Nanobody design against a Marinilabiliaceae coiled coil protein

The target was a coiled coil domain-containing protein from Marinilabiliaceae.

Target sequence: MKNKDAYIEKFEAQIKELQADIDKLDAKAKQSEADMKIKYQDELEQLRGKRDQLKGRLTEIKNASDDAWEELKSGAEKAFDDLKNSWKTAMDKFNKE

Starting nanobody, numbered sequentially along the chain: QVQLVESGGGLVQAGDSLRLSCAASGLAFDFYDMGWFRQAPGREREFVASISSSGRTTYGTDSVKGRFAISRDNAKNTMYLQMNSLKPEDTAVYYCAADPVFTDPTRAYYWGQGTQVTVSS

Predicted complex (target, then binder):
């Protein structure tokens, strides 16, 4: 039996796993020279925006009634896909160096 | 790698103020929701306050609200808890906590070691 809490916990775990990689990117940004630091910071800001969209979708689900919350799933799943795609793009840009 | 280090605890008298600090390292601080929890002997750990990565604050109980103020300084990777009008029932070990998603205030991914606050009457 799945419920709203288990669904939210799945995405929380996925966000936490991705966050470890974001922490590594942030550390590289802090060690970088000025022009590369700006590029890292721009990508981190975009990742933060996508992550905030997902957190907003999870909050909507948490606050939704038991009757209504399943209609909100696709928005959270799209927000998560957007975050993962943005991460892959960021890593492609920075793995060359 | 990740470290959360609390400071600012101590022994004070009822009515006094204290400011707790939590210095964070090894994480992208701007991405984390941060929080304070406390635990008195023989009691379950209690949520005190949280501050989201965007600065939105939440407080655990009415007795804390209005007396305590949580804040963060992202440039210093530090979170604070200003505690005013302290009461003996505020006596506890205070823990700093960090989680990228604080949708459940009863749990967090990273925890500090704690700092003791003792309020005598």
């Amino acid at each position: 039996m799945k419920n709203k809490d288990a669904y939210i916990e799945k995405f929380e775990a996925q966000i936490k796993e991705l966050q470890a990689d974001i922490d590594k990117l942030d550390a590289k940004a802090k060690q970088s020279e000025a022009d590369m630091k700006i590029k890292y910071q721009d990508e981190l800001e975009q990742l933060r925006g996508k992550r905030d969209q997902l957190k907003g979708r999870l909050t909507e689900i948490k606050n939704a009634s038991d009757d209504a919350w399943e209609e909100l799933k696709s928005g959270a799943e799209k927000a998560f896909d957007d975050l993962k795609n943005s991460w892959k793009t960021a890593m492609d840009k920075f793995n060359k160096e | 790698q990740v470290q959360l280090v609390e400071s600012g605890g101590g022994l004070v008298q009822a009515g006094d103020s204290l400011r707790l600090s939590c210095a964070a390292s090894g994480l992208a601080f701007d991405f984390y929701d941060m929080g304070w929890f406390r635990q008195a002997p023989g009691r379950e750990r209690e949520f005190v306050a949280s501050i989201s990565s965007s600065g939105r604050t939440t407080y655990g109980t009415d007795s804390v609200k209005g007396r305590f103020a949580i804040s963060r300084d992202n440039a210093k990777n530090t979170m604070y808890l200003q505690m005013n009008s302290l009461k003996p029932e505020d006596t506890a070990v205070y823990y700093c906590a960090a989680d990228p998603v604080f949708t459940d205030p009863t749990r967090a991914y990273y925890w500090g070691q704690g700092t003791q606050v003792t309020v005598s009457s």

All structures and effects on binding were computed predictions, not measurements.

The Y109→R mutant was predicted to bind about as well as the starting nanobody, which remained the reference, the design that each variant was built on and compared with. Tyrosine and arginine at this CDR3 position both only grazed target K16, which may be why the added positive charge was tolerated.

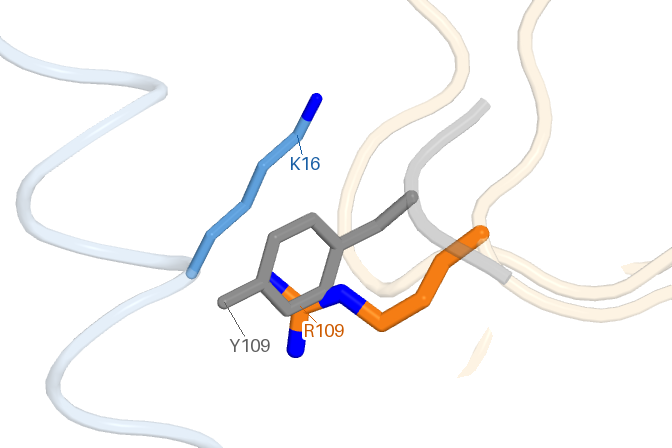
Y109→R beside target K16, with the old side chain gray, the new one orange and target residues blue. Throughout, dashed lines are the polar contacts of just the one model drawn; only those that persist from model to model count as bonds in the text.

For the variant combining D99→V, R107→Y and Y109→L in CDR3, predicted affinity fell sharply, and no reliable binding pose emerged. The replacements removed a positive charge close to target K16, but also the salt bridge from binder D99 to that lysine. Losing the bridge may have outweighed any relief from repulsion, though the effects could not be separated.

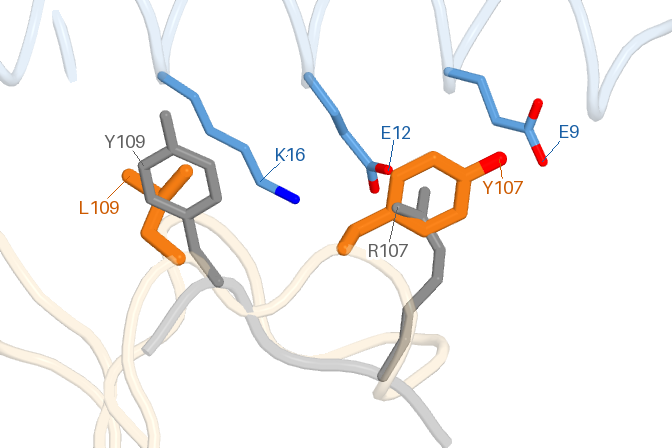
R107→Y and Y109→L, overlaid on the reference pose, with target E9, E12 and K16.

With D30→Y applied in CDR1, modelled binding was reduced. The aspartate had only brushed target R48 and R51, whereas the tyrosine rested against R48. A negative charge near two arginines was perhaps worth more than the added packing.

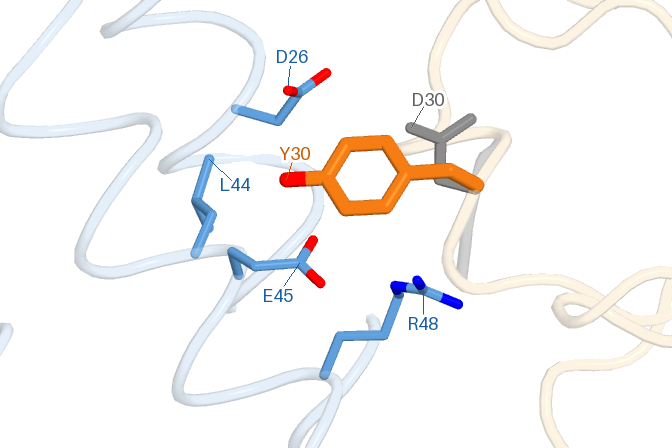
D30→Y with target D26, L44, E45 and R48.

The A28→T mutant was expected to bind less tightly than the reference. Threonine kept this CDR1 position's backbone hydrogen bond to target D23 and its packing against target D26, and added a hydrogen bond to D23. These contacts did not explain the decline.

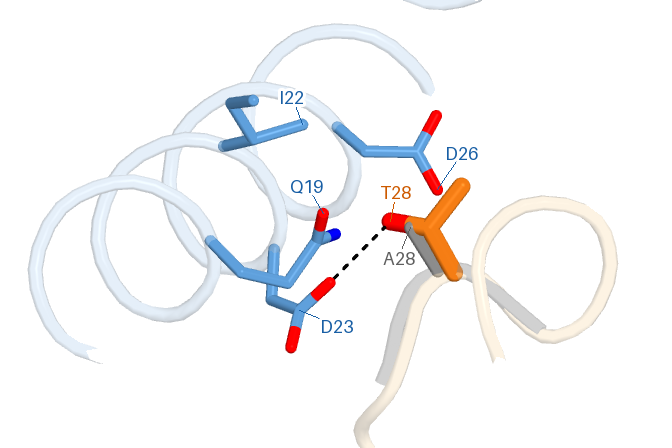
A28→T with target Q19, I22, D23 and D26.

For the variant with Y32→K in CDR1 and D99→Q and P100→E in CDR3, computed affinity dropped steeply, and the nanobody could not be placed with confidence. In the reference, binder Y32 lay against target Q19 and hydrogen-bonded to target D23, while binder P100 lay against target K16 and Q19. Exchanging both rings for flexible, charged side chains while losing the D99 salt bridge probably disturbed much of this patch.

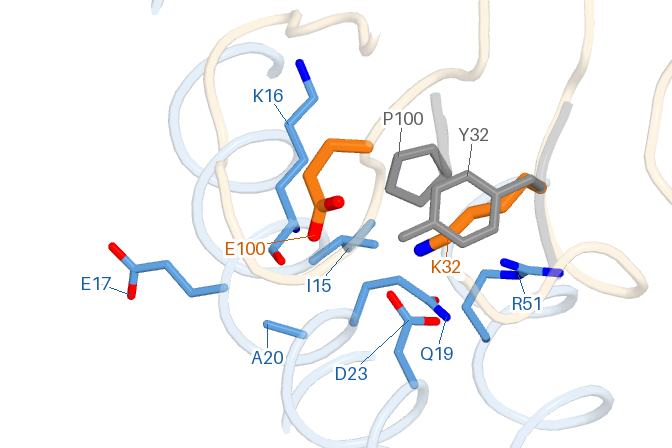
P100→E and Y32→K, overlaid on the reference pose, with target residues including K16, Q19, D23 and R51.

With T58→S in CDR2 and P105→D and Y109→D in CDR3, predicted binding was enhanced, and this variant became the reference. Binder positions 58 and 105 had no lasting target contact before or after, but D109 formed a salt bridge with target K16, which the tyrosine had hardly reached. That bridge was a plausible contributor, although it was not tested alone and the earlier tolerance of arginine suggested that charge here was not decisive.

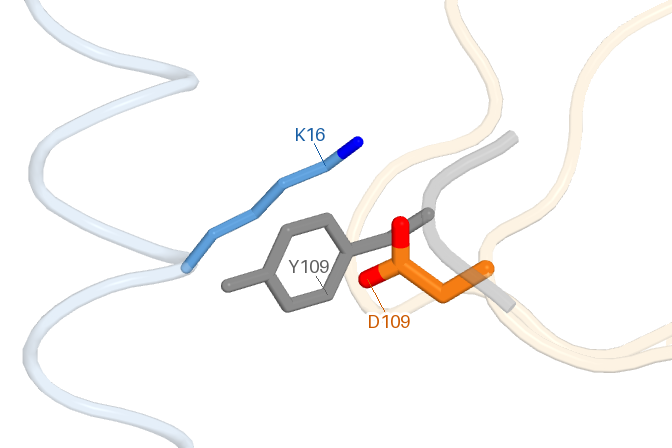
Y109→D with target K16.

The L27→R mutant was predicted to bind far more weakly than the reference and gave no dependable pose. This CDR1 leucine had only skimmed target D23, D26 and K30, so lost contacts hardly explained the result. It may instead have supported the loop's shape.

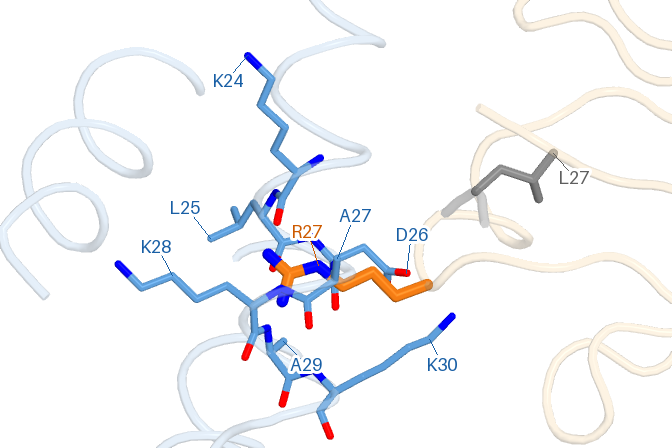
L27→R, overlaid on the reference pose, with target residues K24 through K30.

For the P100→Y variant, modelled affinity fell a long way. Tyrosine kept the backbone hydrogen bond to target K55 and the contact with target Q19, but left target K16 to pack against I15, R51 and K55. Binder V101 lost its contact with target I15, while binder D30 gained a salt bridge to target R48. The bulky ring may have unsettled a CDR3 shape held by proline, at a cost the new contacts did not repay.

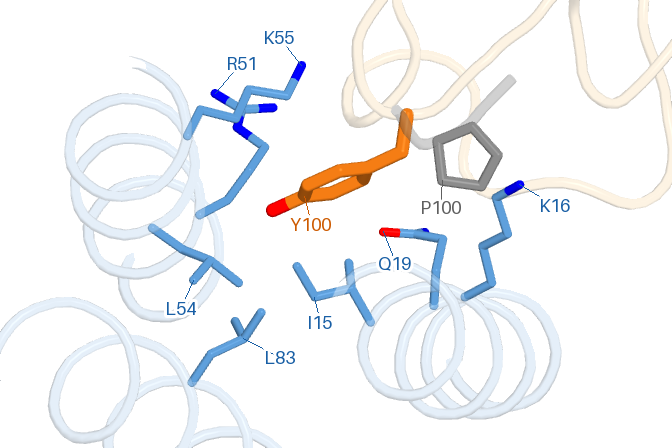
P100→Y with target residues including I15, K16, Q19, R51 and K55.

With D33→N applied in CDR1, binding was predicted to weaken. The salt bridge to target K55 became a hydrogen bond, and binder S53 lost its hydrogen bond to target R51, although binder F102 gained contact with target E12. Because asparagine is close to aspartate in size, the negative charge was probably what mattered.

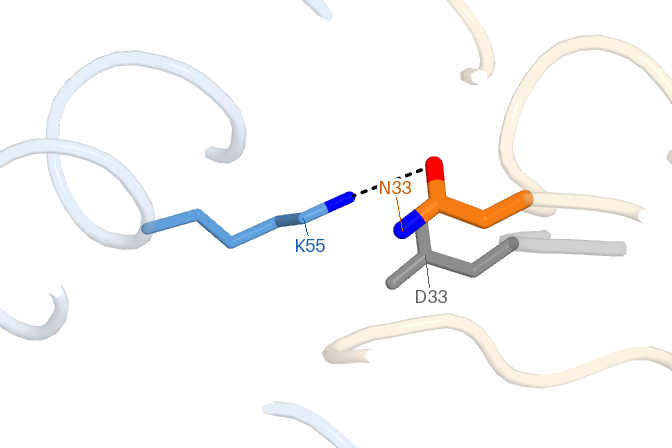
D33→N with target K55.

The T103→I mutant was expected to bind more tightly than the reference, and the replacement was carried forward. Threonine had rested against target E12, whereas isoleucine made no persistent target contact. Nearby in CDR3, the backbone hydrogen bond of binder P100 moved from target K55 to R51, and that lysine gained a backbone hydrogen bond from binder V101 and packing from binder F102. The benefit therefore seemed indirect, arising from how the loop settled.

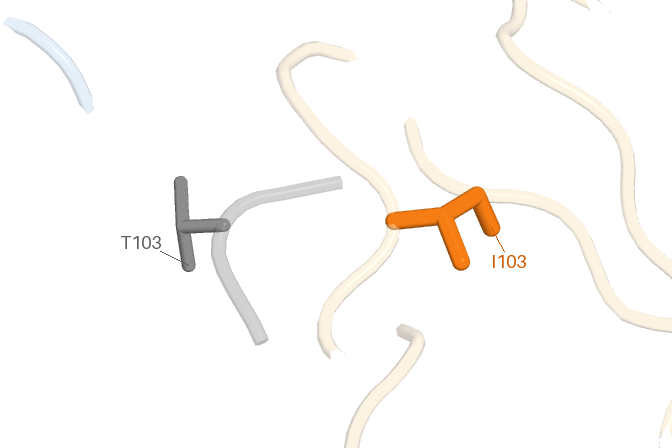
T103→I, with the old binder overlaid on the new pose and no target residue near enough to draw.

For the L27→H variant, predicted affinity fell. Histidine stayed at the fringe of target D23, D26 and K30, as leucine had, while binder D109 stopped packing against target K16. Together with the arginine result, this suggested that CDR1 preferred a nonpolar residue here for its own structure.

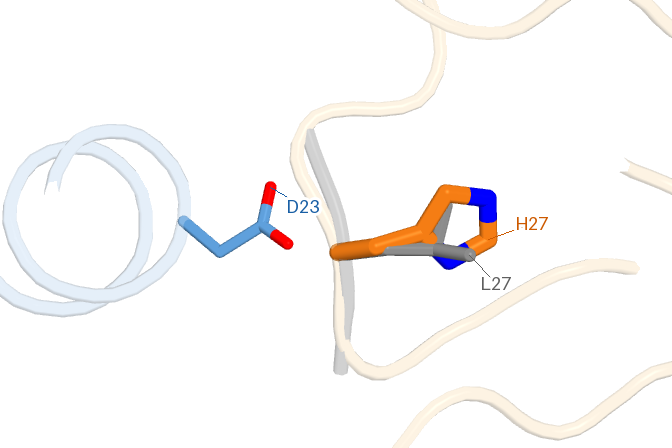
L27→H with target D23.

With F31→Q applied in CDR1, computed binding was greatly reduced, and the pose became uncertain. Phenylalanine had nestled among target Q19, I22, L44, L47, R48 and R51, spanning two helical stretches. A polar amide was presumably a poor match for a pocket lined by hydrophobic residues and the nonpolar stems of arginines.

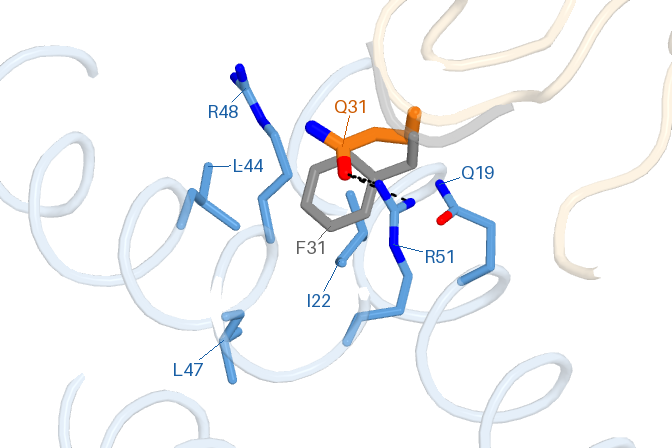
F31→Q with target Q19, I22, L44, L47, R48 and R51.

The mutant carrying G26→F, S53→I and P100→V, one in each CDR, was predicted to bind much less tightly than the reference. Binder position 26 still only grazed target D23, and position 53 traded its hydrogen bond to target R51 for packing against the charged target D52. Valine kept proline's contacts and added target I15, while binder R107 came close to the like-charged target K16. The lost bond, the repulsion or a looser CDR3 could each have contributed.

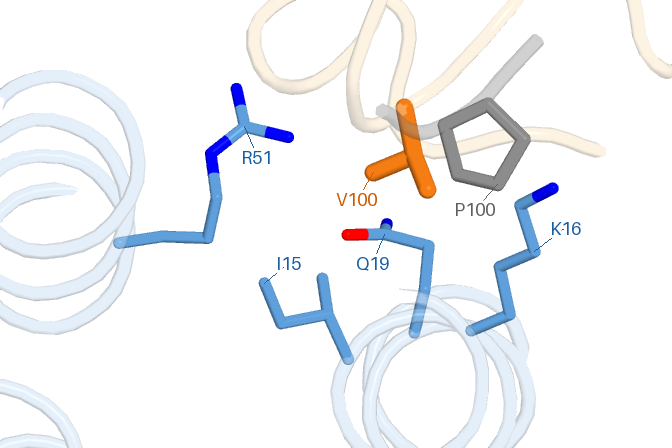
P100→V with target I15, K16, Q19 and R51.

For the F31→L variant, modelled affinity dropped sharply. Leucine kept the backbone hydrogen bond to target R51 but no longer packed against target L47 or R51, and a new salt bridge from binder D30 to target R48 did not compensate. Hydrophobicity alone was apparently insufficient, and the pocket seemed to need the reach of the aromatic ring.

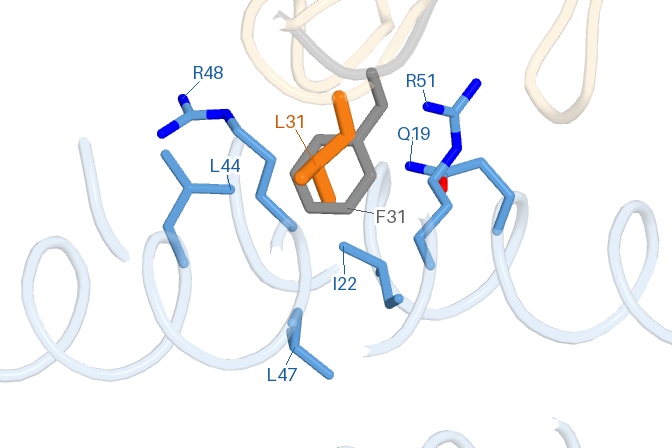
F31→L with target Q19, I22, L44, L47, R48 and R51.

With D99→T applied in CDR3, predicted binding was enhanced, and this variant became the reference. Binder D99 had by then lost its original salt bridge to target K16, and threonine made no stable target contact either, so the contacts offered no explanation. With binder D109 paired to that lysine, a second acid may have become a liability.

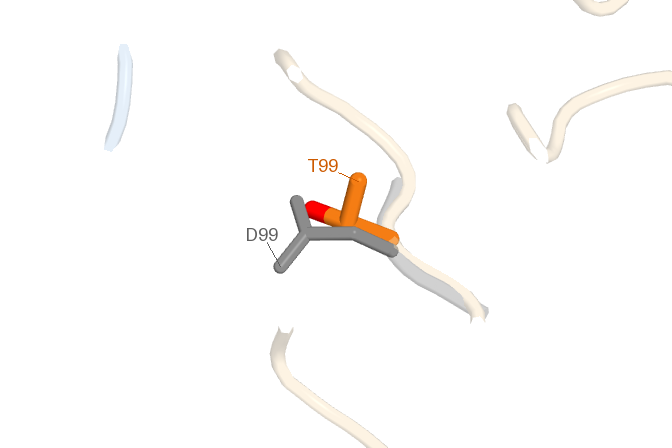
D99→T, with no target residue near enough to draw.

The mutant combining F31→L, Y32→I and V101→I was expected to bind far more weakly than the reference and had no trustworthy pose. It removed both aromatic rings from this part of CDR1 and enlarged the CDR3 valine that lay against target E12, I15 and K16. Since F31→L had already been very costly alone, the share of the other replacements remained unknown.

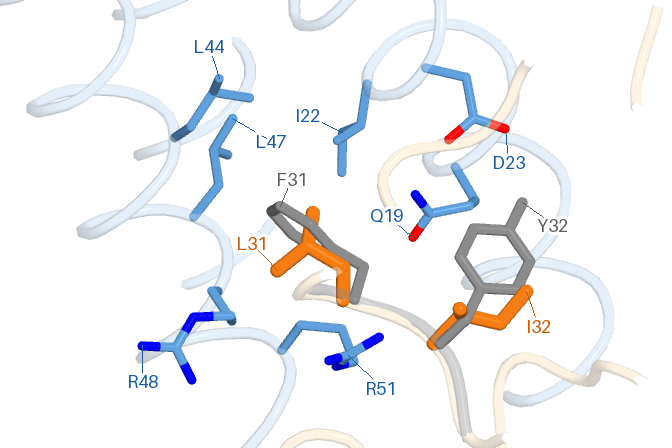
F31→L and Y32→I, overlaid on the reference pose, with target residues including Q19, I22, D23, L47 and R51.

For the Y32→F variant, computed affinity fell steeply, and no convincing pose was found. Tyrosine had packed against target Q19 and D23 and hydrogen-bonded to D23. Phenylalanine lacks only the hydroxyl, which pointed to that hydrogen bond as an anchor for CDR1.

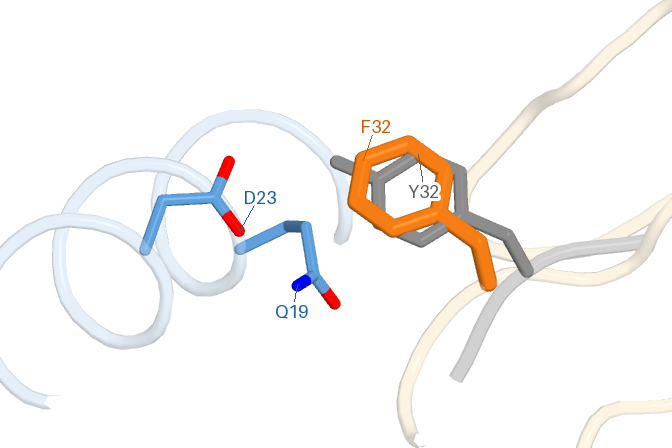
Y32→F with target Q19 and D23.

The best design carried T58→S, D99→T, T103→I, P105→D and Y109→D. It was predicted to bind far better than the starting nanobody, with a confidently modelled interface.

Final sequence: QVQLVESGGGLVQAGDSLRLSCAASGLAFDFYDMGWFRQAPGREREFVASISSSGRTSYGTDSVKGRFAISRDNAKNTMYLQMNSLKPEDTAVYYCAATPVFIDDTRADYWGQGTQVTVSS

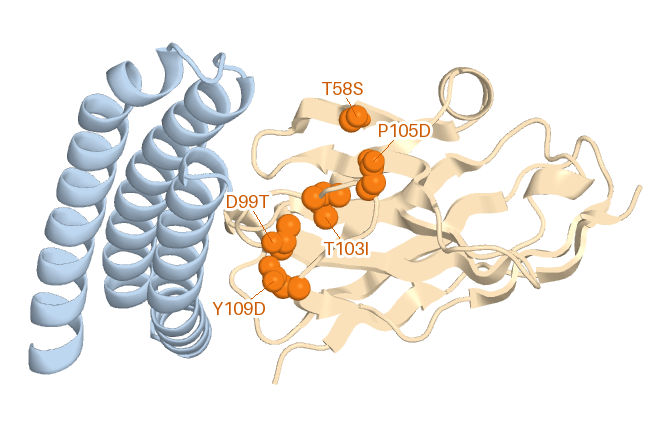
The final complex, with the target pale blue, the binder pale orange and side chains that differ from the start as orange spheres.

Overall, the predictions favored a binder anchored by CDR1, with an aromatic F31 in the pocket around target I22, L44 and L47, the Y32 hydroxyl on target D23, and an acidic D33 opposite target K55. Around these, they preferred a nonpolar L27, a small A28 and an acidic D30. In CDR3 they favored proline at 100, with V101 and F102 lying against the helices, and the seemingly indirect help of isoleucine at 103 and threonine at 99. An acid at binder position 109 facing target K16, and binder S53 bonded to target R51, were supported only by combined replacements. The predictions argued against shrinking F31, removing the Y32 hydroxyl, neutralizing D33, making position 27 polar, or adding bulk at 28, 30 or 100, even where that bulk created new contacts.